Biochemist: The target is a GAD domain-containing protein from Salix.

Target sequence: MLCRYKKLQVSDIFAESSFRVFADGLNGGGIIKVRCVPSGAKTFSNSALKKGDIYNEAIKSGAKGLPFLKVLDDGEVEGISALVSSLDSTNKEQLLSRCCAGPGDLITSQNARST

Starting minibinder: SRLRRVFDAIERDLEEAIRSGEFPGIADEIRRLFREQRRLFASEAGGREAAREAARKNAPILRALRENDPTLAYSMDLVFGFRLDDIVDAVEAQ

Backbone model:
Amino acid sequence: MLCRYKKLQVSDIFAESSFRVFADGLNGGGIIKVRCVPSGAKTFSNSALKKGDIYNEAIKSGAKGLPFLKVLDDGEVEGISALVSSLDSTNKEQLLSRCCAGPGDLITSQNARST
Amino acid sequence: SRLRRVFDAIERDLEEAIRSGEFPGIADEIRRLFREQRRLFASEAGGREAAREAARKNAPILRALRENDPTLAYSMDLVFGFRLDDIVDAVEAQ
């Protein structure tokens, strides 16, 4: 599953986005990339991702926020509520398939680079 | 419809945060800020600059929002595009 460890382009999935920031980036020729963090849904709490150590590490690295989605054991997706709510079932299926994301995995735009 | 779902999701998160006591003394101001941004987004005259102008008038409230619930603040900025960090950082630099 080569796609589980690299940033993946998902601009088409968010092309009709309700998010002005995404829309501005796409209209300016930018792209939206995400990464699958294997087992990340089990490893990182929502609190850590929303305002804890992981969130703070992302901000320290220059991010403006930490968008994230988790794949639950039943296959449902949870995460930042606005982001989850922006996706219909087709978009969710496309996102999970492209990222090779399954139960227990985390999808995020944060660069998970090692030092 | 997708947009309505996104607005409703942010509102649910906002009301939960208020009910949890995250915003003592400014709950009504945060509600008013969100509803103004939503109204501007839907209006024919609304746009990026209208959203930013309205947001600048609420800079202290936005600072409190970012401090107490940074992911909710990020979600609002992501949707409305009012440049949260520019506004809050400018106030803190003074």
């Amino acid at each position: 599953m080569l796609c589980r460890y690299k940033k993946l382009q998902v601009s088409d999935i968010f092309a009709e986005s309700s998010f002005r920031v995404f829309a501005d980036g796409l209209n300016g020729g930018g792209i939206i990339k995400v990464r699958c963090v294997p087992s990340g849904a089990k490893t990182f709490s929502n609190s850590a991702l929303k305002k804890g150590d992981i969130y703070n590490e992302a901000i320290k690295s220059g991010a403006k926020g930490l968008p994230f989605l988790k794949v639950l054991d039943d296959g449902e997706v949870e995460g930042i509520s606005a982001l989850v709510s922006s996706l219909d079932s087709t978009n969710k299926e496309q996102l999970l398939s492209r990222c090779c994301a399954g139960p227990g995995d985390l999808i995020t735009s944060q660069n998970a680079r090692s030092t | 419809s997708r947009l309505r779902r996104v607005f409703d999701a942010i509102e649910r998160d906002l009301e939960e945060a208020i009910r949890s006591g995250e915003f003592p003394g400014i709950a009504d101001e945060i509600r008013r800020l969100f509803r103004e941004q939503r109204r501007l987004f839907a209006s024919e005259a609304g746009g990026r600059e209208a959203a930013r102008e309205a947001a600048r008038k609420n800079a202290p409230i936005l600072r409190a929002l970012r401090e107490n619930d940074p992911t909710l603040a990020y979600s609002m900025d992501l949707v409305f595009g009012f440049r949260l960090d520019d506004i809050v950082d400018a106030v803190e630099a003074q």

Structural biologist: All structures and binding effects here are computed rather than measured, and may be mistaken.

Biochemist: How would you describe the impact on binding of L to I at position 78 with F to Q at 80?

Structural biologist: Strongly negative, most likely. In the parent sequence, L78 in helix 4 lies against target F19, V21 and F22, and the backbones of both mutated residues hydrogen-bond to target R20. The mutant has no reliable pose, and either mutation could be responsible.

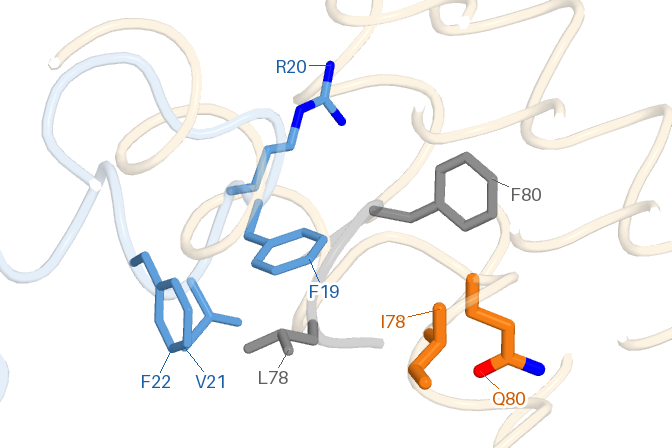
L78I and F80Q overlaid on the parent pose near target F19, R20, V21 and F22, with old side chains gray, new ones orange and target residues blue. Throughout, dashed lines are the polar contacts of just the one model drawn; the discussion ignores those that don't recur across predictions.

Biochemist: Does A to P at position 59 improve binding?

Structural biologist: No, predicted binding is much worse, with no convincing placement. A59 has no lasting target contact, but it sits in helix 3, which proline may distort.

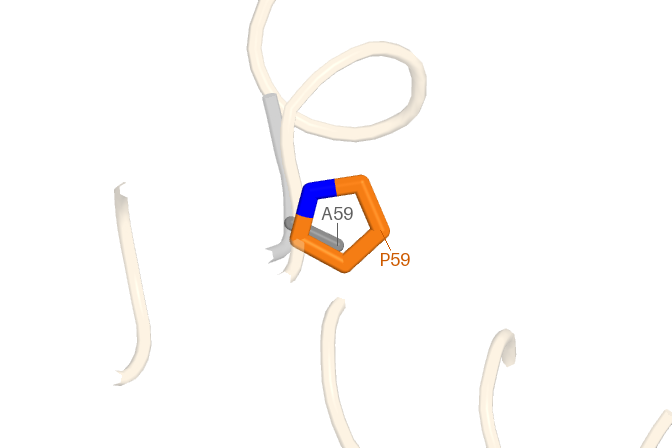
A59P overlaid on the parent pose, with no target residue nearby.

Biochemist: Would S to Q at position 75 be a gain or a loss?

Structural biologist: A predicted gain, so this becomes the parent sequence. From helix 4, serine only grazes target I80 and A82. Glutamine rests against both and hydrogen-bonds to the backbone of target S81 and A82. Its extra reach probably outweighs the loss of two contacts elsewhere.

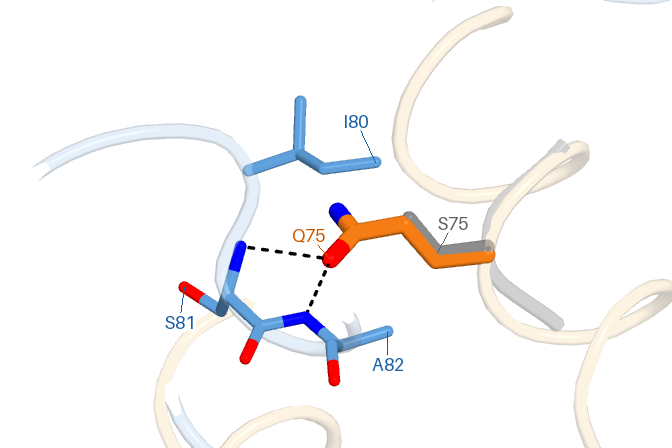
S75Q beside target I80, S81 and A82.

Biochemist: How does R to K at position 2 with Y to R at 74 fare against the parent sequence?

Structural biologist: Far worse in the prediction, with no dependable pose. R2 in helix 1 forms a salt bridge with target E16, while Y74 in helix 4 covers target K64, G65 and P67. Replacing that ring with a positive charge near lysine may hurt, but the mutations aren't separated.

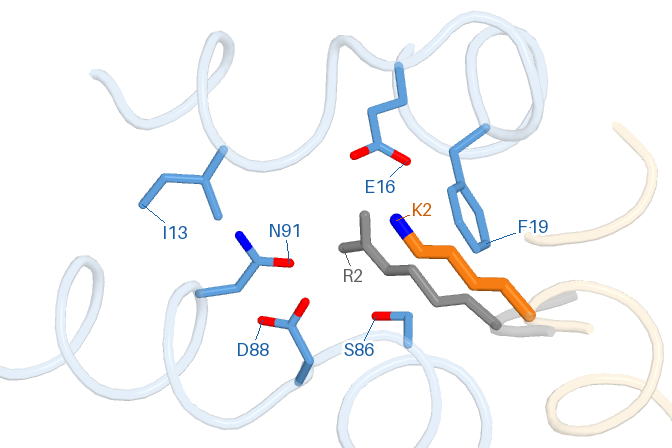
R2K overlaid on the parent pose near target E16, F19 and N91.

Biochemist: What is the impact of A to R at position 9, R to Q at 48 and L to N at 78?

Structural biologist: Very negative, most likely, and the pose is uncertain. In the parent sequence, A9 meets target S81, R48 meets target V21, and L78 now touches target F22, G25 and L26. Crowding at position 9 or polarity at 78 could contribute.

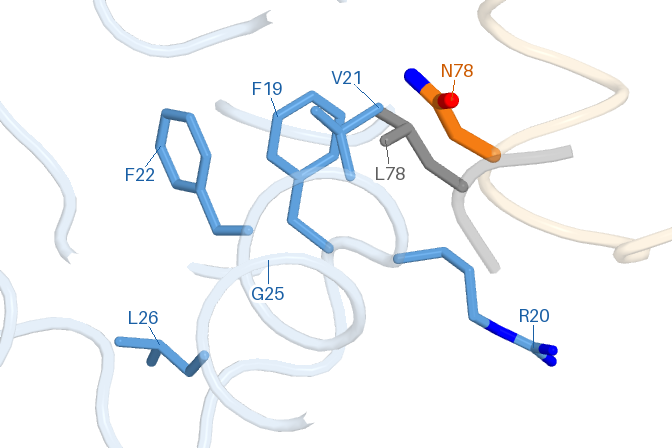
L78N near target F22, G25 and L26.

Biochemist: Do R to H at position 5 and V to L at 6 improve binding?

Structural biologist: No, they are predicted to weaken it. R5 hydrogen-bonds to the backbone of target S85, which histidine only brushes. Leucine keeps valine's contacts with target F19 and A82 but loses S85 and S86. Together they seem to loosen helix 1's hold.

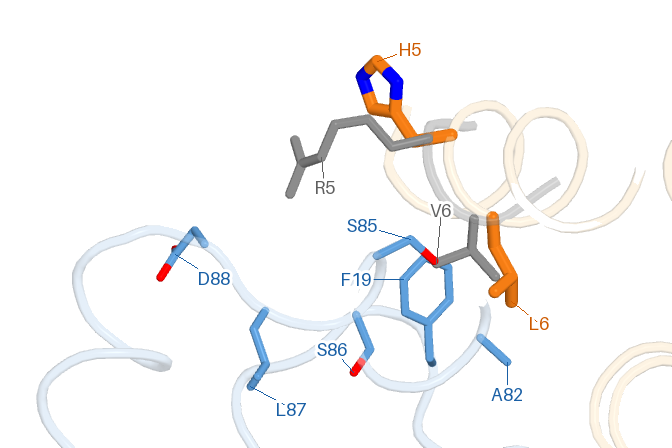
R5H and V6L near target F19, A82, S85 and S86.

Biochemist: Would R to Y at position 2 with L to M at 78 be a gain or a loss?

Structural biologist: A large predicted loss, without a trustworthy pose. Tyrosine cannot replace R2's salt bridge to target E16, and methionine might fit differently against target F22 and L26. I can't apportion the blame.

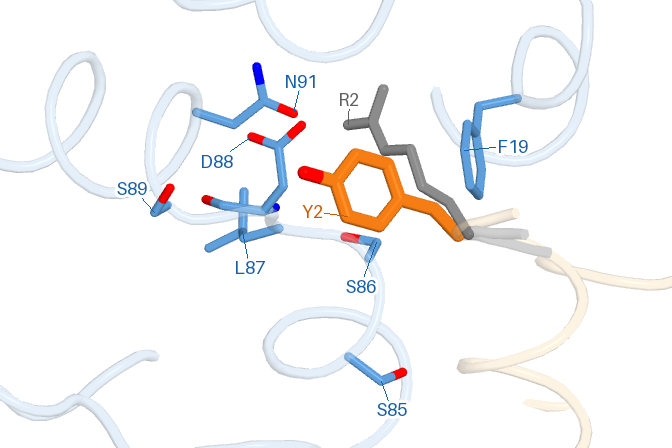
R2Y overlaid on the parent pose near target F19, D88 and N91.

Biochemist: How does A to P at position 45 with Y to W at 74 fare?

Structural biologist: Better in the prediction, and both carry forward. Tryptophan keeps tyrosine's contacts with target K64, G65 and P67 and adds L26, L66 and I80. Its broader ring plausibly covers this largely nonpolar patch more fully. Loop position 45 has no stable target contact either way, though proline could help indirectly.

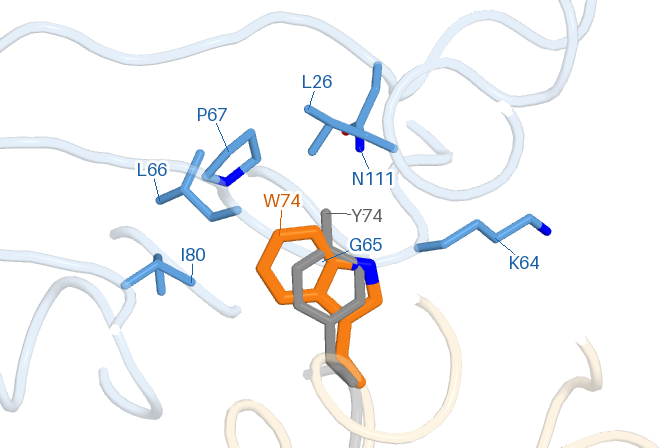
Y74W among target L26, K64, G65, L66, P67 and I80.

Biochemist: What is the impact of D to E at position 13 with V to Q at 79?

Structural biologist: Negative, most likely. In helix 1, E13 keeps aspartate's hydrogen bond to target S81 and adds a salt bridge to target K50. In helix 4, V79 has no persistent contact, and glutamine only skims target S18, R20 and A82. Meanwhile, binder R2 loses target E16, F19 and N91.

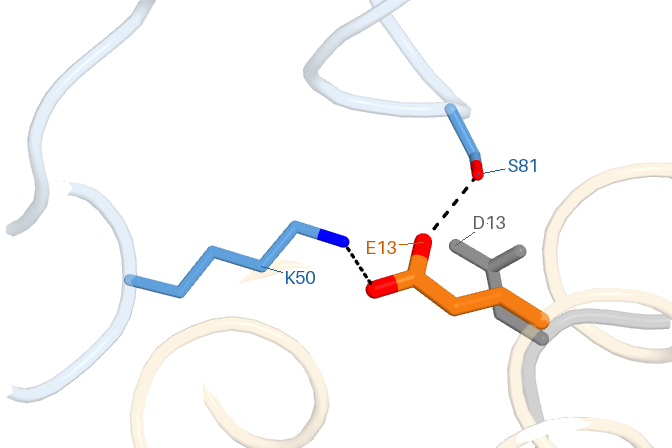
D13E beside target K50 and S81.

Biochemist: Does V to Q at position 79 improve binding on its own?

Structural biologist: No, predicted binding is worse. Glutamine again makes only glancing contacts, binder R2 loses the same partners, and binder R48 approaches the like-charged target R20. So this mutation could account for the previous loss.

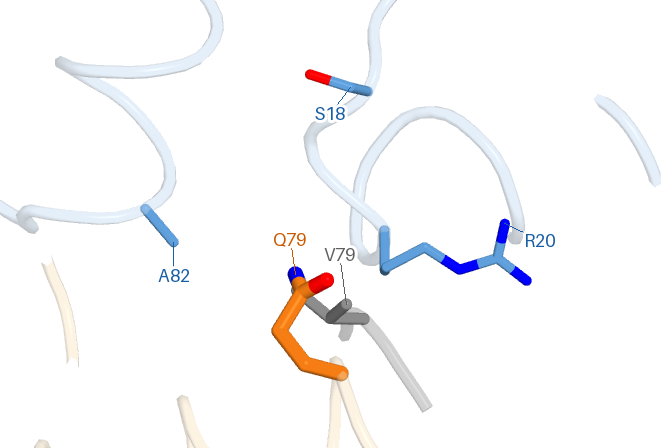
V79Q near target S18, R20 and A82.

Biochemist: Would T to K at position 71, W to F at 74 and Q to A at 75 be a gain or a loss?

Structural biologist: A heavy predicted loss, with no credible placement. Three helix 4 contacts change together. T71, which hydrogen-bonds to target K50's backbone, becomes a like charge, the ring at 74 shrinks, and alanine cannot make Q75's side-chain hydrogen bonds.

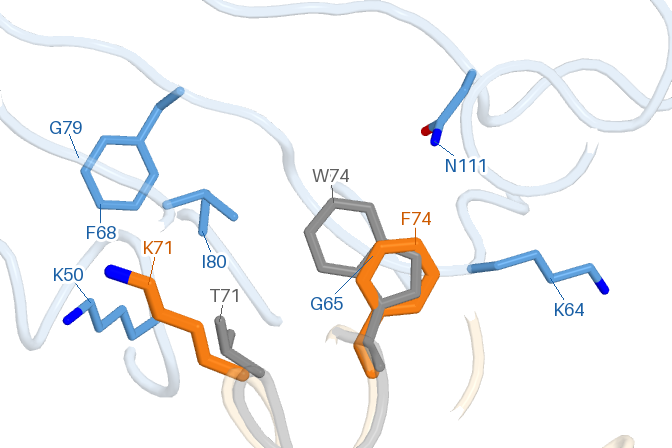
T71K and W74F overlaid on the parent pose near target K50, K64, G65 and I80.

Biochemist: How does L to T at position 3, I to E at 10 and R to L at 83 fare?

Structural biologist: Much worse in the model, with the pose unresolved. L3 and I10 in helix 1 touch target F19 and A82, so polar replacements may suit them poorly. Removing loop residue R83's positive charge beside target K64 evidently doesn't compensate.

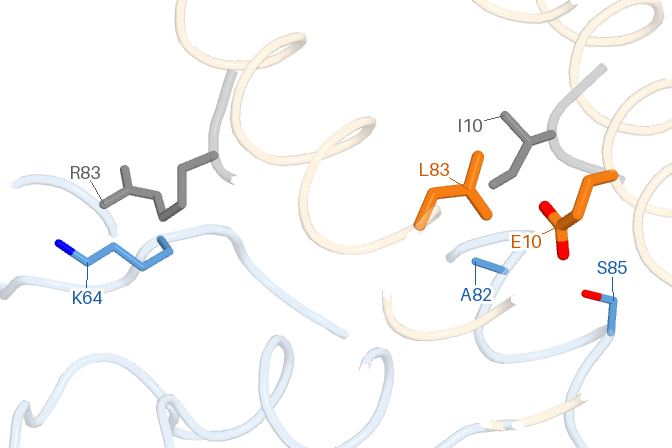
I10E and R83L overlaid on the parent pose near target K64, A82 and S85.

Biochemist: What is the impact of W to H at position 74?

Structural biologist: Sharply negative, most likely. This mutation alone leaves no reliable pose. Histidine is smaller and more polar than tryptophan or tyrosine, and probably covers the patch around target G65 and P67 poorly.

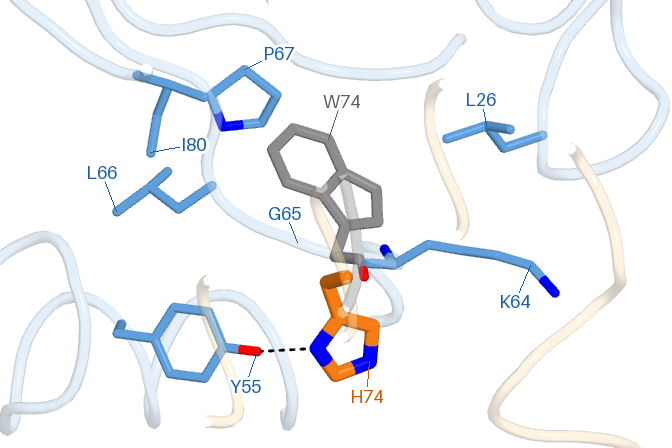
W74H near target L26, K64, G65, P67 and I80.

Biochemist: Do R to Y at position 2, A to G at 9 and N to Y at 68 improve binding?

Structural biologist: No, predicted binding is far worse and the placement uncertain. R2's salt bridges to target E16 and D88 become impossible, glycine removes the methyl against target S81, and a bulky ring replaces N68, which brushes target K51 from helix 3. Any of these could matter.

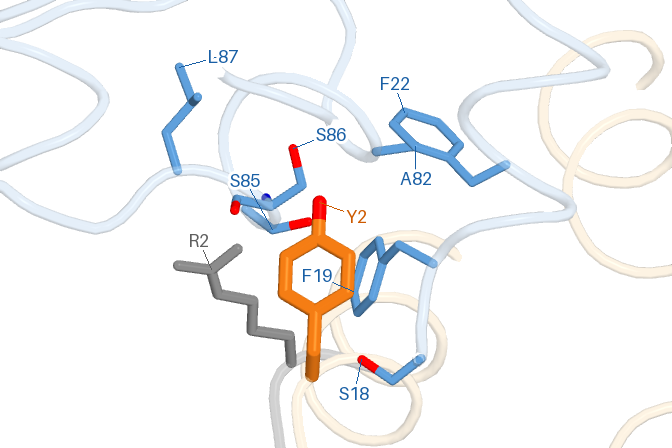
R2Y overlaid on the parent pose near target S18, F19 and S86.

Biochemist: Would D to E at position 13 with V to A at 91 be a gain or a loss?

Structural biologist: A predicted gain, and both join the parent sequence. The longer glutamate again reaches target K50 while holding target S81, although binder A9 loses S81. The salt bridge is a plausible cause, but position 91 in helix 5, despite lacking steady contacts, could contribute.

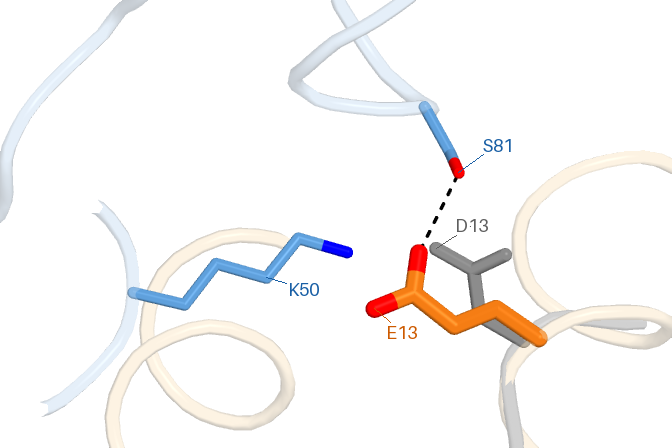
D13E with target K50 and S81.

Biochemist: How does L to N at position 3, R to V at 48 and N to D at 68 fare?

Structural biologist: About equally in the prediction, so the parent sequence stays. Position 3 loses a faint contact with target S18, and 48 loses target V21, while D68's backbone hydrogen-bonds to target K51. Small gains and losses may cancel.

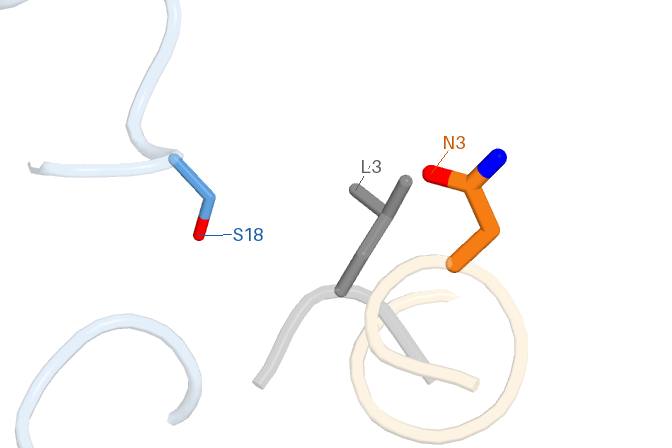
L3N near target S18.

Biochemist: What is the impact of P to F at position 70 with W to Y at 74?

Structural biologist: Severely negative, most likely, with no dependable pose. P70 in helix 4 rests against target Y55, where phenylalanine may be too bulky. Tyrosine at 74 supports a pose in earlier designs, so its smaller ring seems an incomplete explanation.

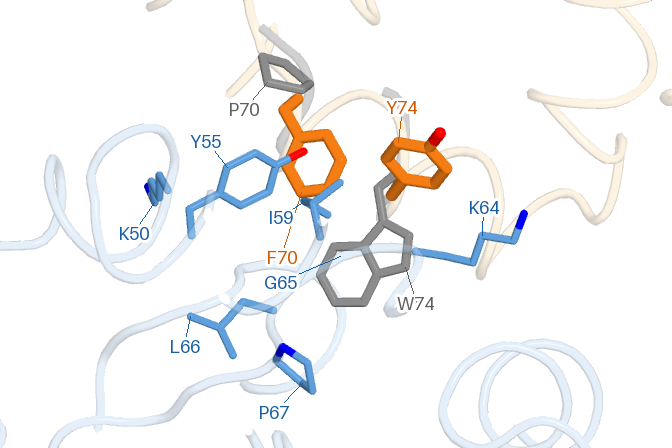
P70F and W74Y overlaid on the parent pose near target Y55, K64 and P67.

Biochemist: Do N to E at position 68, L to A at 78 and V to Q at 79 improve binding?

Structural biologist: Yes, according to the prediction, and all three are kept. E68's backbone hydrogen-bonds to target K51. Alanine gives up leucine's contacts with target F22, G25 and L26, but Q79 now hydrogen-bonds to the backbone of target S18 and R20, and binder W74 trades target L26 for F19. Since Q79 alone is unfavorable earlier, its smaller neighbor may let it settle in, though that isn't tested separately.

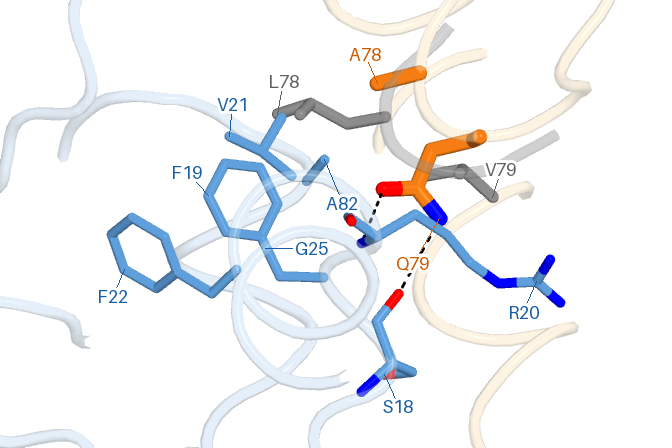
L78A and V79Q near target S18, R20, V21, F22 and A82.

Biochemist: Would Q to N at position 75 be a gain or a loss?

Structural biologist: A large predicted loss. One carbon shorter, asparagine loses the hydrogen bonds to the backbone of target S81 and A82, and binder W74 loses target F19 and I80. As with serine, insufficient reach is the likely problem.

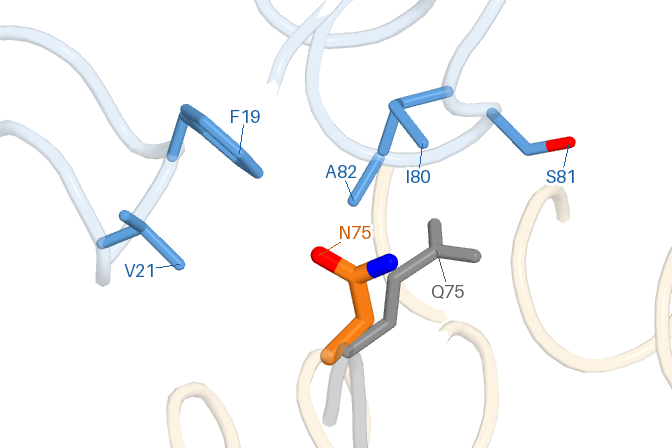
Q75N near target I80, S81 and A82.

Biochemist: Which design is best overall?

Structural biologist: The one carrying D13E, A45P, N68E, Y74W, S75Q, L78A, V79Q and V91A. It is predicted to bind far better than the start, with a confidently modelled interface.

Final sequence: SRLRRVFDAIERELEEAIRSGEFPGIADEIRRLFREQRRLFASEPGGREAAREAARKNAPILRALREEDPTLAWQMDAQFGFRLDDIVDAAEAQ

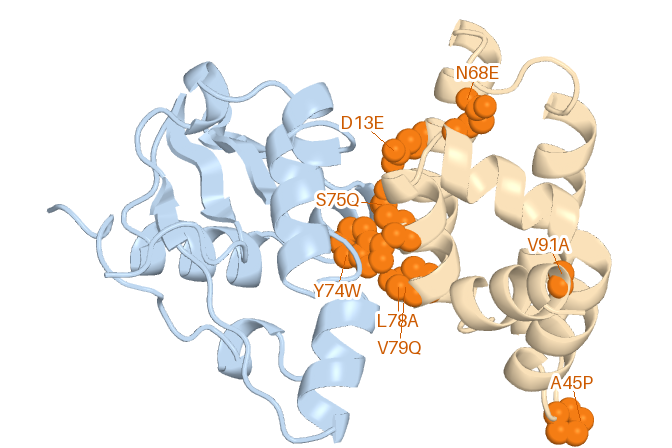
The final complex, with the target pale blue, the binder pale orange and side chains that differ from the start as orange spheres.

Biochemist: What does this target want from a binder?

Structural biologist: The predictions favor an interface centered on helix 4. Position 74 suits a broad aromatic, best tryptophan, over target K64 to P67 and I80. Position 75 needs glutamine's reach to the backbone of target S81 and A82. Glutamine at 79 bonds to the backbone of target S18 and R20, but is favored only in the design with A78 and E68. Compact P70 and T71 meet target Y55 and K50.

In helix 1, the predictions favor keeping R5 for target S85 and modest nonpolar residues at 6, 9 and 10 along target S81 to S86, with glutamate at 13 reaching target K50.

They argue against histidine at 74, shorter side chains at 75 and proline at 59 within helix 3. Replacing R2, P70 or T71 also looks risky, though that evidence comes only from combined mutations.